# Shaping an antibody against a bacterial recombinase

The target is a bacterial recombinase: MSKPIDMTGLAIPKQGGVKRNRAYKTRLVAFHIERVVGMGCLVCGRPAQYHHSLLYKPRREDRGYPLCSAHHTDTRDSVHQMGERKFLAEYFIPLTWARDEWNKSQRLFEEK

The starting antibody Fv, numbered sequentially along each chain, is: VH: QVQLVESGGNVVQPGRSLRLSCTASGFTFKYYWMHWVRQAPDKGLEWVAIINPNGGLIFYADSVKGRFTISRDNSKDTLYLQMNSLRAEDTAVYYCAKQDEPSGGRSSMAVWGQGTTVTVSS VL: DIQMTQSPSTLSASVGDRVTITCRASQSIYDNLAWYQQKPGKAPKLLIYKASTLQSGVPSRFSGSGSGTEFTLTISGLQPDDFATYYCQQLRSLGTFGQGTKVEIK

A model of the two together, with the target as the first chain:
Amino acid sequence: MSKPIDMTGLAIPKQGGVKRNRAYKTRLVAFHIERVVGMGCLVCGRPAQYHHSLLYKPRREDRGYPLCSAHHTDTRDSVHQMGERKFLAEYFIPLTWARDEWNKSQRLFEEK
Amino acid sequence: QVQLVESGGNVVQPGRSLRLSCTASGFTFKYYWMHWVRQAPDKGLEWVAIINPNGGLIFYADSVKGRFTISRDNSKDTLYLQMNSLRAEDTAVYYCAKQDEPSGGRSSMAVWGQGTTVTVSS
Amino acid sequence: DIQMTQSPSTLSASVGDRVTITCRASQSIYDNLAWYQQKPGKAPKLLIYKASTLQSGVPSRFSGSGSGTEFTLTISGLQPDDFATYYCQQLRSLGTFGQGTKVEIK
């Protein structure tokens, strides 16, 4: 697949004296996805995929959840089969979780 | 054998800190939600905190928010409770408990440690 | 927050008695309720989960019933080993406990 990372809606803070280019934004999103997926599934801890939140149109790369295949797509208990709002409520995942992890990724990425 | 063993309980003055540990064996620790539950002398059980398998979801009882931090190290099969700004009312036996199923707080706990005692006295 | 209210706080009974302990939730928890037994100096022991399912190794004289907001634990033919404190726990939202029921020898 050749589709580039969607940068629409990303909140990229201005860094003093240095403009942030498209390559920087692409690296930040990649860092974020790798960090979040590396956490494992929010429900069961098994190896995760990155679930892009369904609550945004167009979709946002900075709003996602680490979920294993069972909780992502494959079962009736998955986010795709339950619907995201019901899934988040069922597993006590705050609506702010994805935003807060994006903010944390930005801080960690900047501190390198 | 599925087992949980708590440690780190002590006698301390108010305002001090303690760190409790809970070492797990006999199951794949990283797949389970884990709880801390406490019991003051001659009182009932009080739920304290829960952490999901990957550490990304954490919840506290209102009585400990801002003072206690639950964490886990899945490479060491160990659960932690960092207790800061301790108060007399934090005096209790502290249990760790394993959630039986990955139900986000909807599953019972069949496996408990024996507890570790924290006494906060002036 | 879901509040759990147990009754009675203390119960005096004799060996052989039928004992009933009640737990009420401040809002519906469906069948998301567990019962625990605790003896002095010991960790709690799971008796019943999902309101009515008996945990493996628990004697059949223990039974649970109820759904929604009203739940009961029944011990049919109380034995000496059953003198203990019993707790309900709601499992719908973060696992709060009832205040406990102590079952004592009459």

All structures and outcomes here are computed predictions, and none has been checked by experiment.

## The CDR-H2 and CDR-H3 loops

What happens with L to Y at heavy-chain position 57, where leucine rests against target I93 and W97?

The modelled interaction gets much weaker, and the starting design remains the baseline. No reliable pose emerges, but tyrosine's rigid ring may be too bulky for this hydrophobic patch.

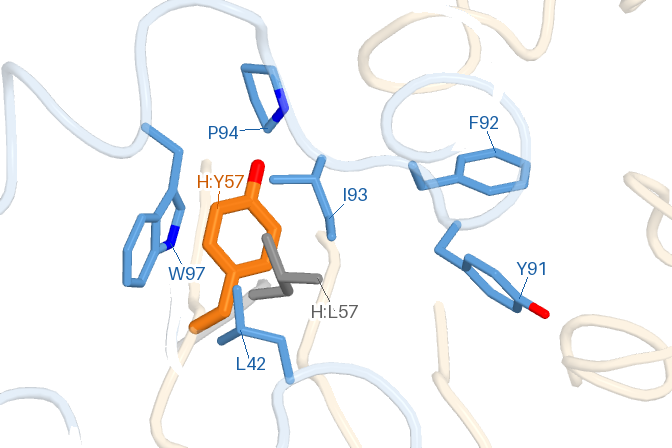
Heavy-chain L to Y at position 57 near target L42, I93 and W97, with the old side chain gray, the new one orange and the target's residues blue. The close-ups each come from a single predicted structure, whose polar contacts are dashed; a bond that most other predictions lack is treated as absent in the text.

What about G to S at heavy-chain position 55 together with S to P at position 103?

Beforehand, G55 has no steady contact and S103 only grazes target Y91. The pair makes the modelled interaction much stronger and enters the baseline. S55 still makes no steady contact, while P103 settles against target F92. Heavy-chain L57, P102 and R106 lose their packing on target W97, C44 and E90, respectively. Proline may stiffen CDR-H3 and add nonpolar surface, but this trial cannot separate the two mutations.

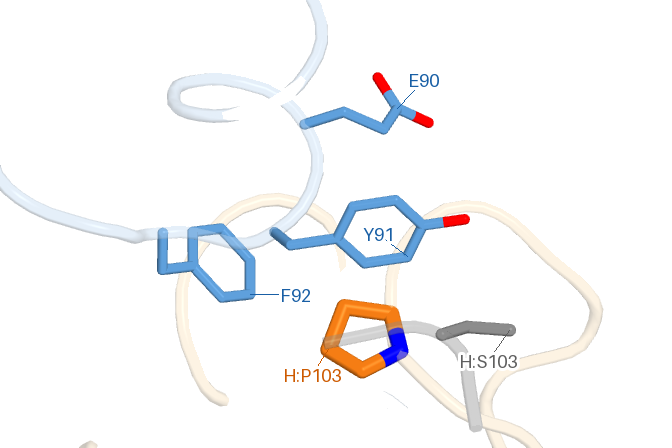
Heavy-chain S to P at position 103, beside target E90, Y91 and F92.

How does N to D at heavy-chain position 54 fare?

The asparagine touches target M39 and L42 and hydrogen-bonds to the backbone of G40. With aspartate, the predicted interaction is far weaker than the baseline's, and the pose is uncertain. Aspartate has a similar shape but cannot donate a hydrogen bond, and its charge probably sits poorly beside backbone carbonyls.

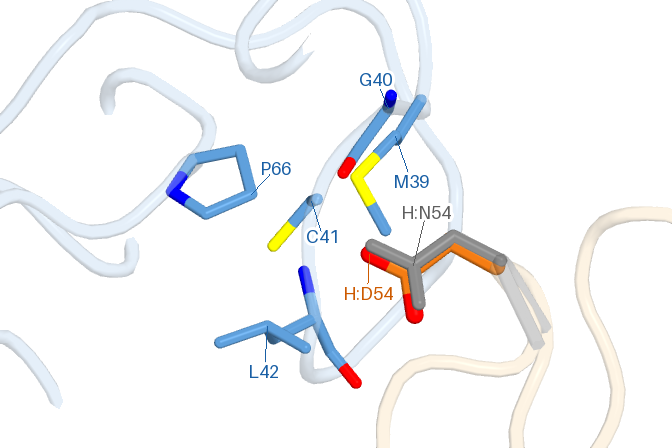
Heavy-chain N to D at position 54, overlaid on the earlier pose near target M39, G40 and L42.

## Around the target's L42 to R46 loop

What follows from Y to I at heavy-chain position 31 plus P to F at position 103?

Y31 lies against target G45 and R46, and P103 against target F92. The modelled interaction weakens sharply, leaving no dependable pose. Losing the flat tyrosine ring, the proline's constraint or both could be responsible.

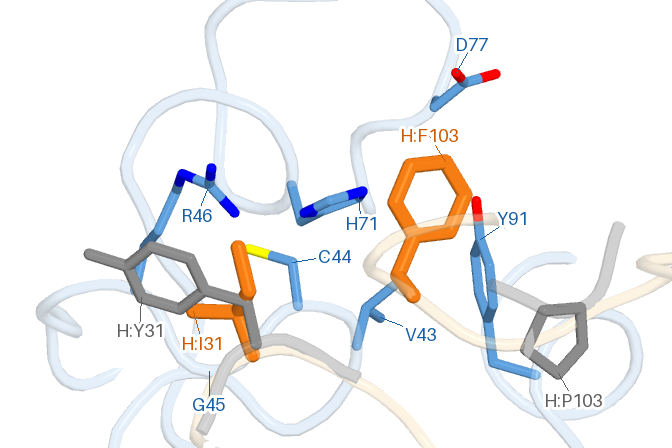
Heavy-chain Y to I at position 31 and P to F at position 103, overlaid on the earlier pose near target G45, R46 and Y91.

What does N to M at heavy-chain position 52 do?

N52 hydrogen-bonds to the backbone of target L42. The mutation leaves the predicted interaction much weaker and the antibody without a clear placement. Methionine is longer and lacks the amide, so it likely forfeits that bond.

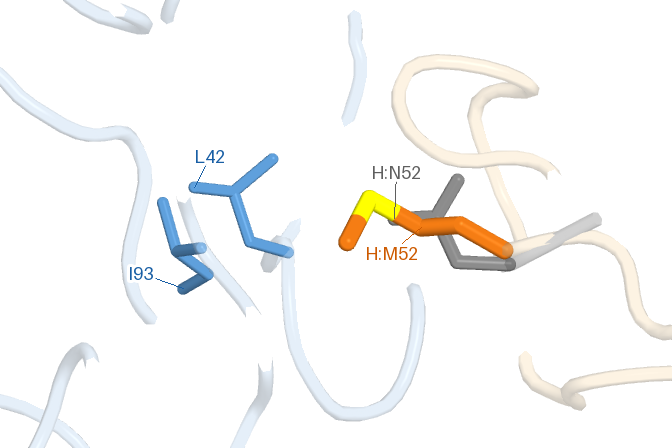
Heavy-chain N to M at position 52, near target L42 and I93.

And Y to D at heavy-chain position 31, replacing the ring that covers target G45 and R46?

The result is a far weaker modelled interaction, with no trustworthy pose. Aspartate could in principle pair with target R46, but that prospect apparently cannot replace a broad ring lying over glycine and arginine.

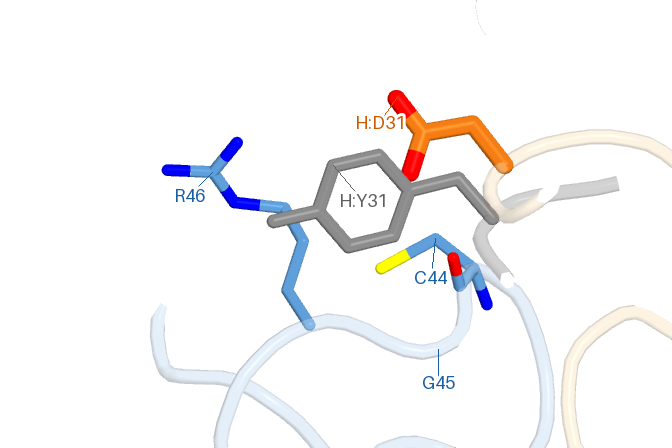
Heavy-chain Y to D at position 31, beside target C44, G45 and R46.

What comes of P to M at heavy-chain position 102, where the baseline's proline leans on target V43?

The modelled interaction gets much weaker. Methionine finds no lasting contact, although heavy-chain E101 gains a salt bridge to target R46. That gain seems insufficient to offset losing proline's packing and perhaps its hold on the loop's shape.

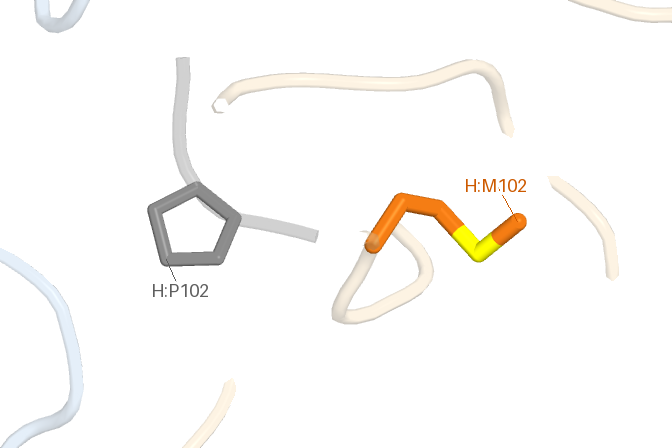
Heavy-chain P to M at position 102, with the earlier binder overlaid on the new pose and no target residue near enough to draw.

How do N to T at heavy-chain position 54 and P to L at position 103 behave together?

N54 meets target M39, G40 and L42, while P103 meets target F92. The predicted interaction is much weaker, and no pose can be trusted. Threonine may be too short to reach the G40 backbone, and leucine may loosen CDR-H3, though neither effect is isolated.

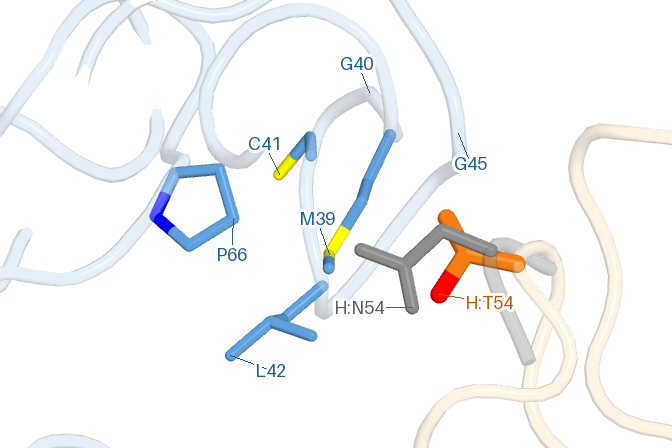
Heavy-chain N to T at position 54, near target M39, G40 and L42.

## Across the target's L42 and F92 loops

What is the effect of L to H at heavy-chain position 57?

In the current baseline, leucine nestles against target L42 and I93. Histidine greatly weakens the modelled interaction and gives no convincing pose. Like tyrosine, it puts a rigid, partly polar ring where an aliphatic side chain appears to fit better.

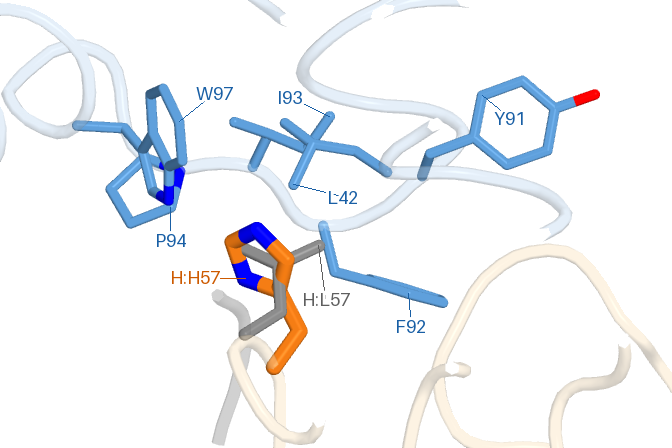
Heavy-chain L to H at position 57, near target L42, I93 and W97.

What about W to Y at heavy-chain position 33 with G to D at position 104?

W33 hydrogen-bonds to the backbone of target V43, and G104 brushes target E90. The predicted interaction comes out far weaker, and the pose shifts. Y33 bonds to the backbones of target L42 and Y91 and packs against V43, Y91 and F92, while D104 has no steady partner. Heavy-chain I50 and N54 gain contacts, but Y31 and P53 leave target G45, and L57 leaves target L42.

The new contacts may come at the cost of the overall fit, or aspartate may be repelled by target E90. Either mutation could be the cause.

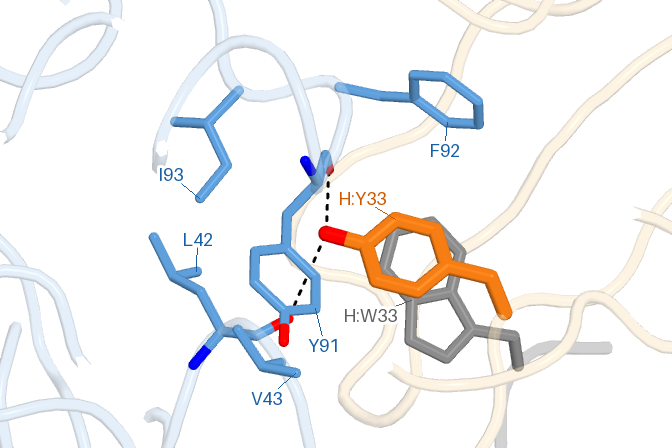
Heavy-chain W to Y at position 33, among target L42, V43, Y91 and F92.

Where does Y to K at heavy-chain position 31 lead, given tyrosine's contacts with target G45 and R46?

It leads to a much weaker modelled interaction. Lysine merely skims target C44 and may be repelled by R46. Since aspartate also fares badly here, the missing ring is a likelier common cause than charge.

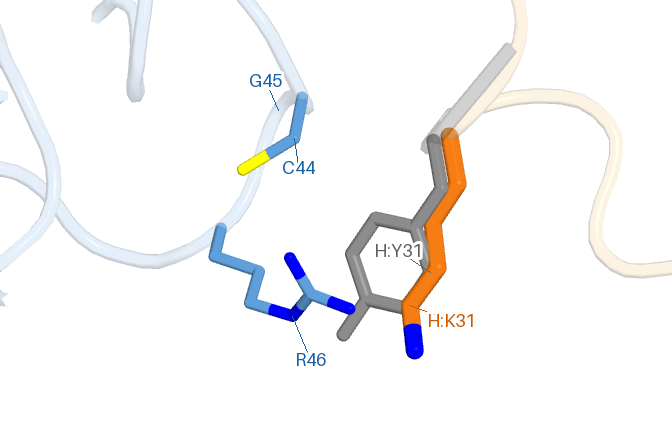
Heavy-chain Y to K at position 31, beside target C44, G45 and R46.

What if N to L at heavy-chain position 54 accompanies P to L at position 103?

N54 bonds to target G40 while touching M39 and L42, and P103 rests on target F92. The modelled interaction weakens greatly, with the pose unresolved. Leucine can supply neither the amide's hydrogen bond nor proline's rigidity, and either loss might matter.

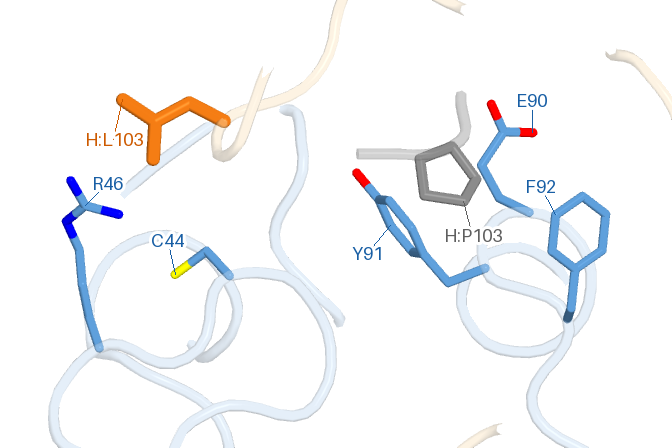
Heavy-chain P to L at position 103, overlaid on the earlier pose near target E90, Y91 and F92.

## CDR-L3 and the heavy-chain loops

How does S to D at light-chain position 93 play out?

In the baseline, this serine has no steady target contact. The modelled interaction gets stronger, so the mutation is carried forward. Aspartate only grazes target F92, and the contacts do not explain the gain.

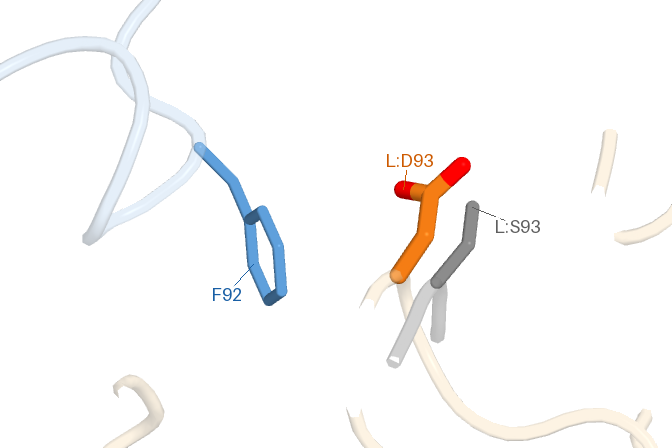
Light-chain S to D at position 93, near target F92.

What happens with P to F at heavy-chain position 53, where proline fits against target V43, C44 and G45?

Against the updated baseline, the predicted interaction is much weaker, and no reliable pose appears. Phenylalanine is probably too large for so close an approach, and CDR-H2 may also need proline to hold its turn.

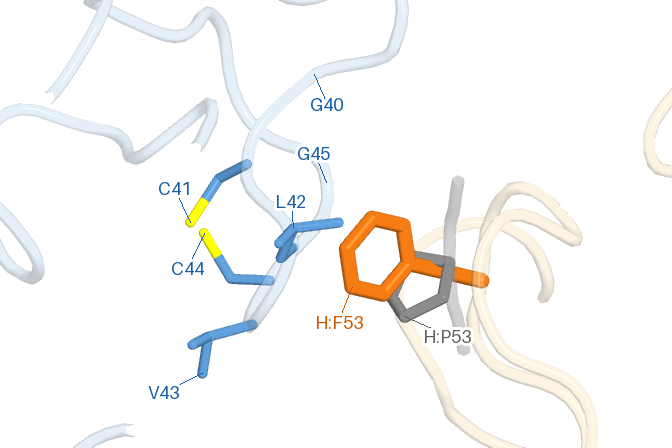
Heavy-chain P to F at position 53, beside target V43, C44 and G45.

What does G to P at heavy-chain position 105 change?

The glycine makes no lasting contact with the target. Proline strengthens the modelled interaction and joins the baseline. It lies against target Y91 and F92, while heavy-chain P103 moves from target F92 to V43 and C44, and heavy-chain R106 regains its packing on target E90. Heavy-chain P102 leaves target V43, and light-chain R92 loses a salt bridge to target E90. Proline plausibly helps by restraining the loop and offering its ring to two aromatic side chains.

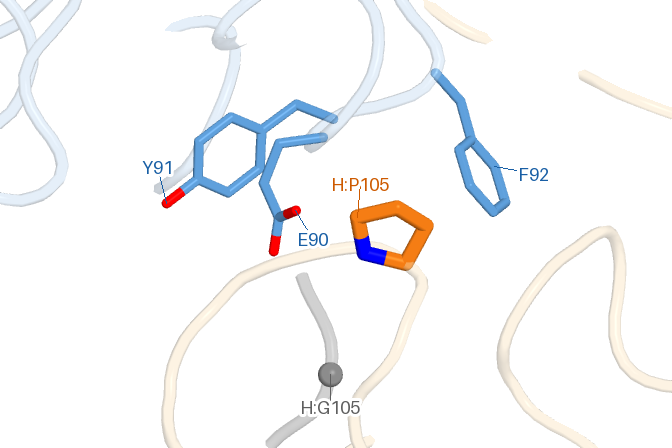
Heavy-chain G to P at position 105 near target E90, Y91 and F92, with the earlier binder overlaid on the new pose.

## The whole interface

The best design carries heavy-chain G to S at position 55, S to P at position 103 and G to P at position 105, plus light-chain S to D at position 93. Its interface is confidently predicted, and its modelled interaction is much stronger than the starting design's.

Its sequence is: VH: QVQLVESGGNVVQPGRSLRLSCTASGFTFKYYWMHWVRQAPDKGLEWVAIINPNSGLIFYADSVKGRFTISRDNSKDTLYLQMNSLRAEDTAVYYCAKQDEPPGPRSSMAVWGQGTTVTVSS VL: DIQMTQSPSTLSASVGDRVTITCRASQSIYDNLAWYQQKPGKAPKLLIYKASTLQSGVPSRFSGSGSGTEFTLTISGLQPDDFATYYCQQLRDLGTFGQGTKVEIK

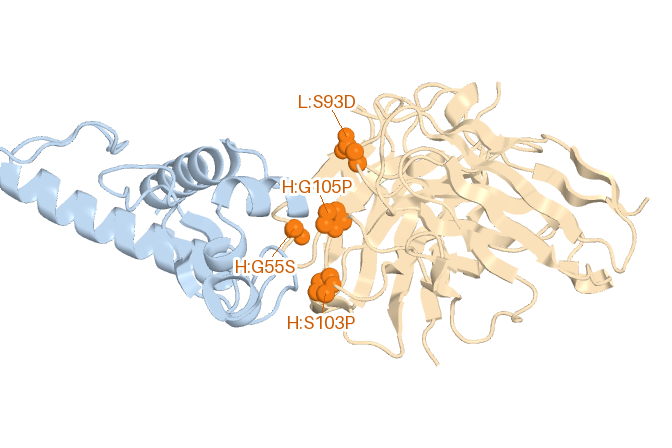
The final complex, with the target pale blue, the binder pale orange and the mutated side chains as orange spheres.

Along the target's M39 to R46 stretch, the predictions favor backbone hydrogen bonds from heavy-chain W33, N52 and N54, an aromatic ring at position 31 and a compact proline at position 53. Beside target L42 and I93, they prefer the aliphatic heavy-chain L57, whose neighbor G56 bonds through its backbone to target W97.

Around target Y91 and F92, they favor nonpolar packing, supplied by heavy-chain F59 and P105 and light-chain L94. The proline-rich CDR-H3 also sets P103 against target V43 and C44 and pairs the positive R106 with target E90.

In the heavy chain, the predictions argue against charges at position 31, polar rings at 57, losing the amides at 52 and 54, and larger residues in place of the prolines at 53 and 102. They favor keeping these residues and making changes at loop positions that have little contact to lose.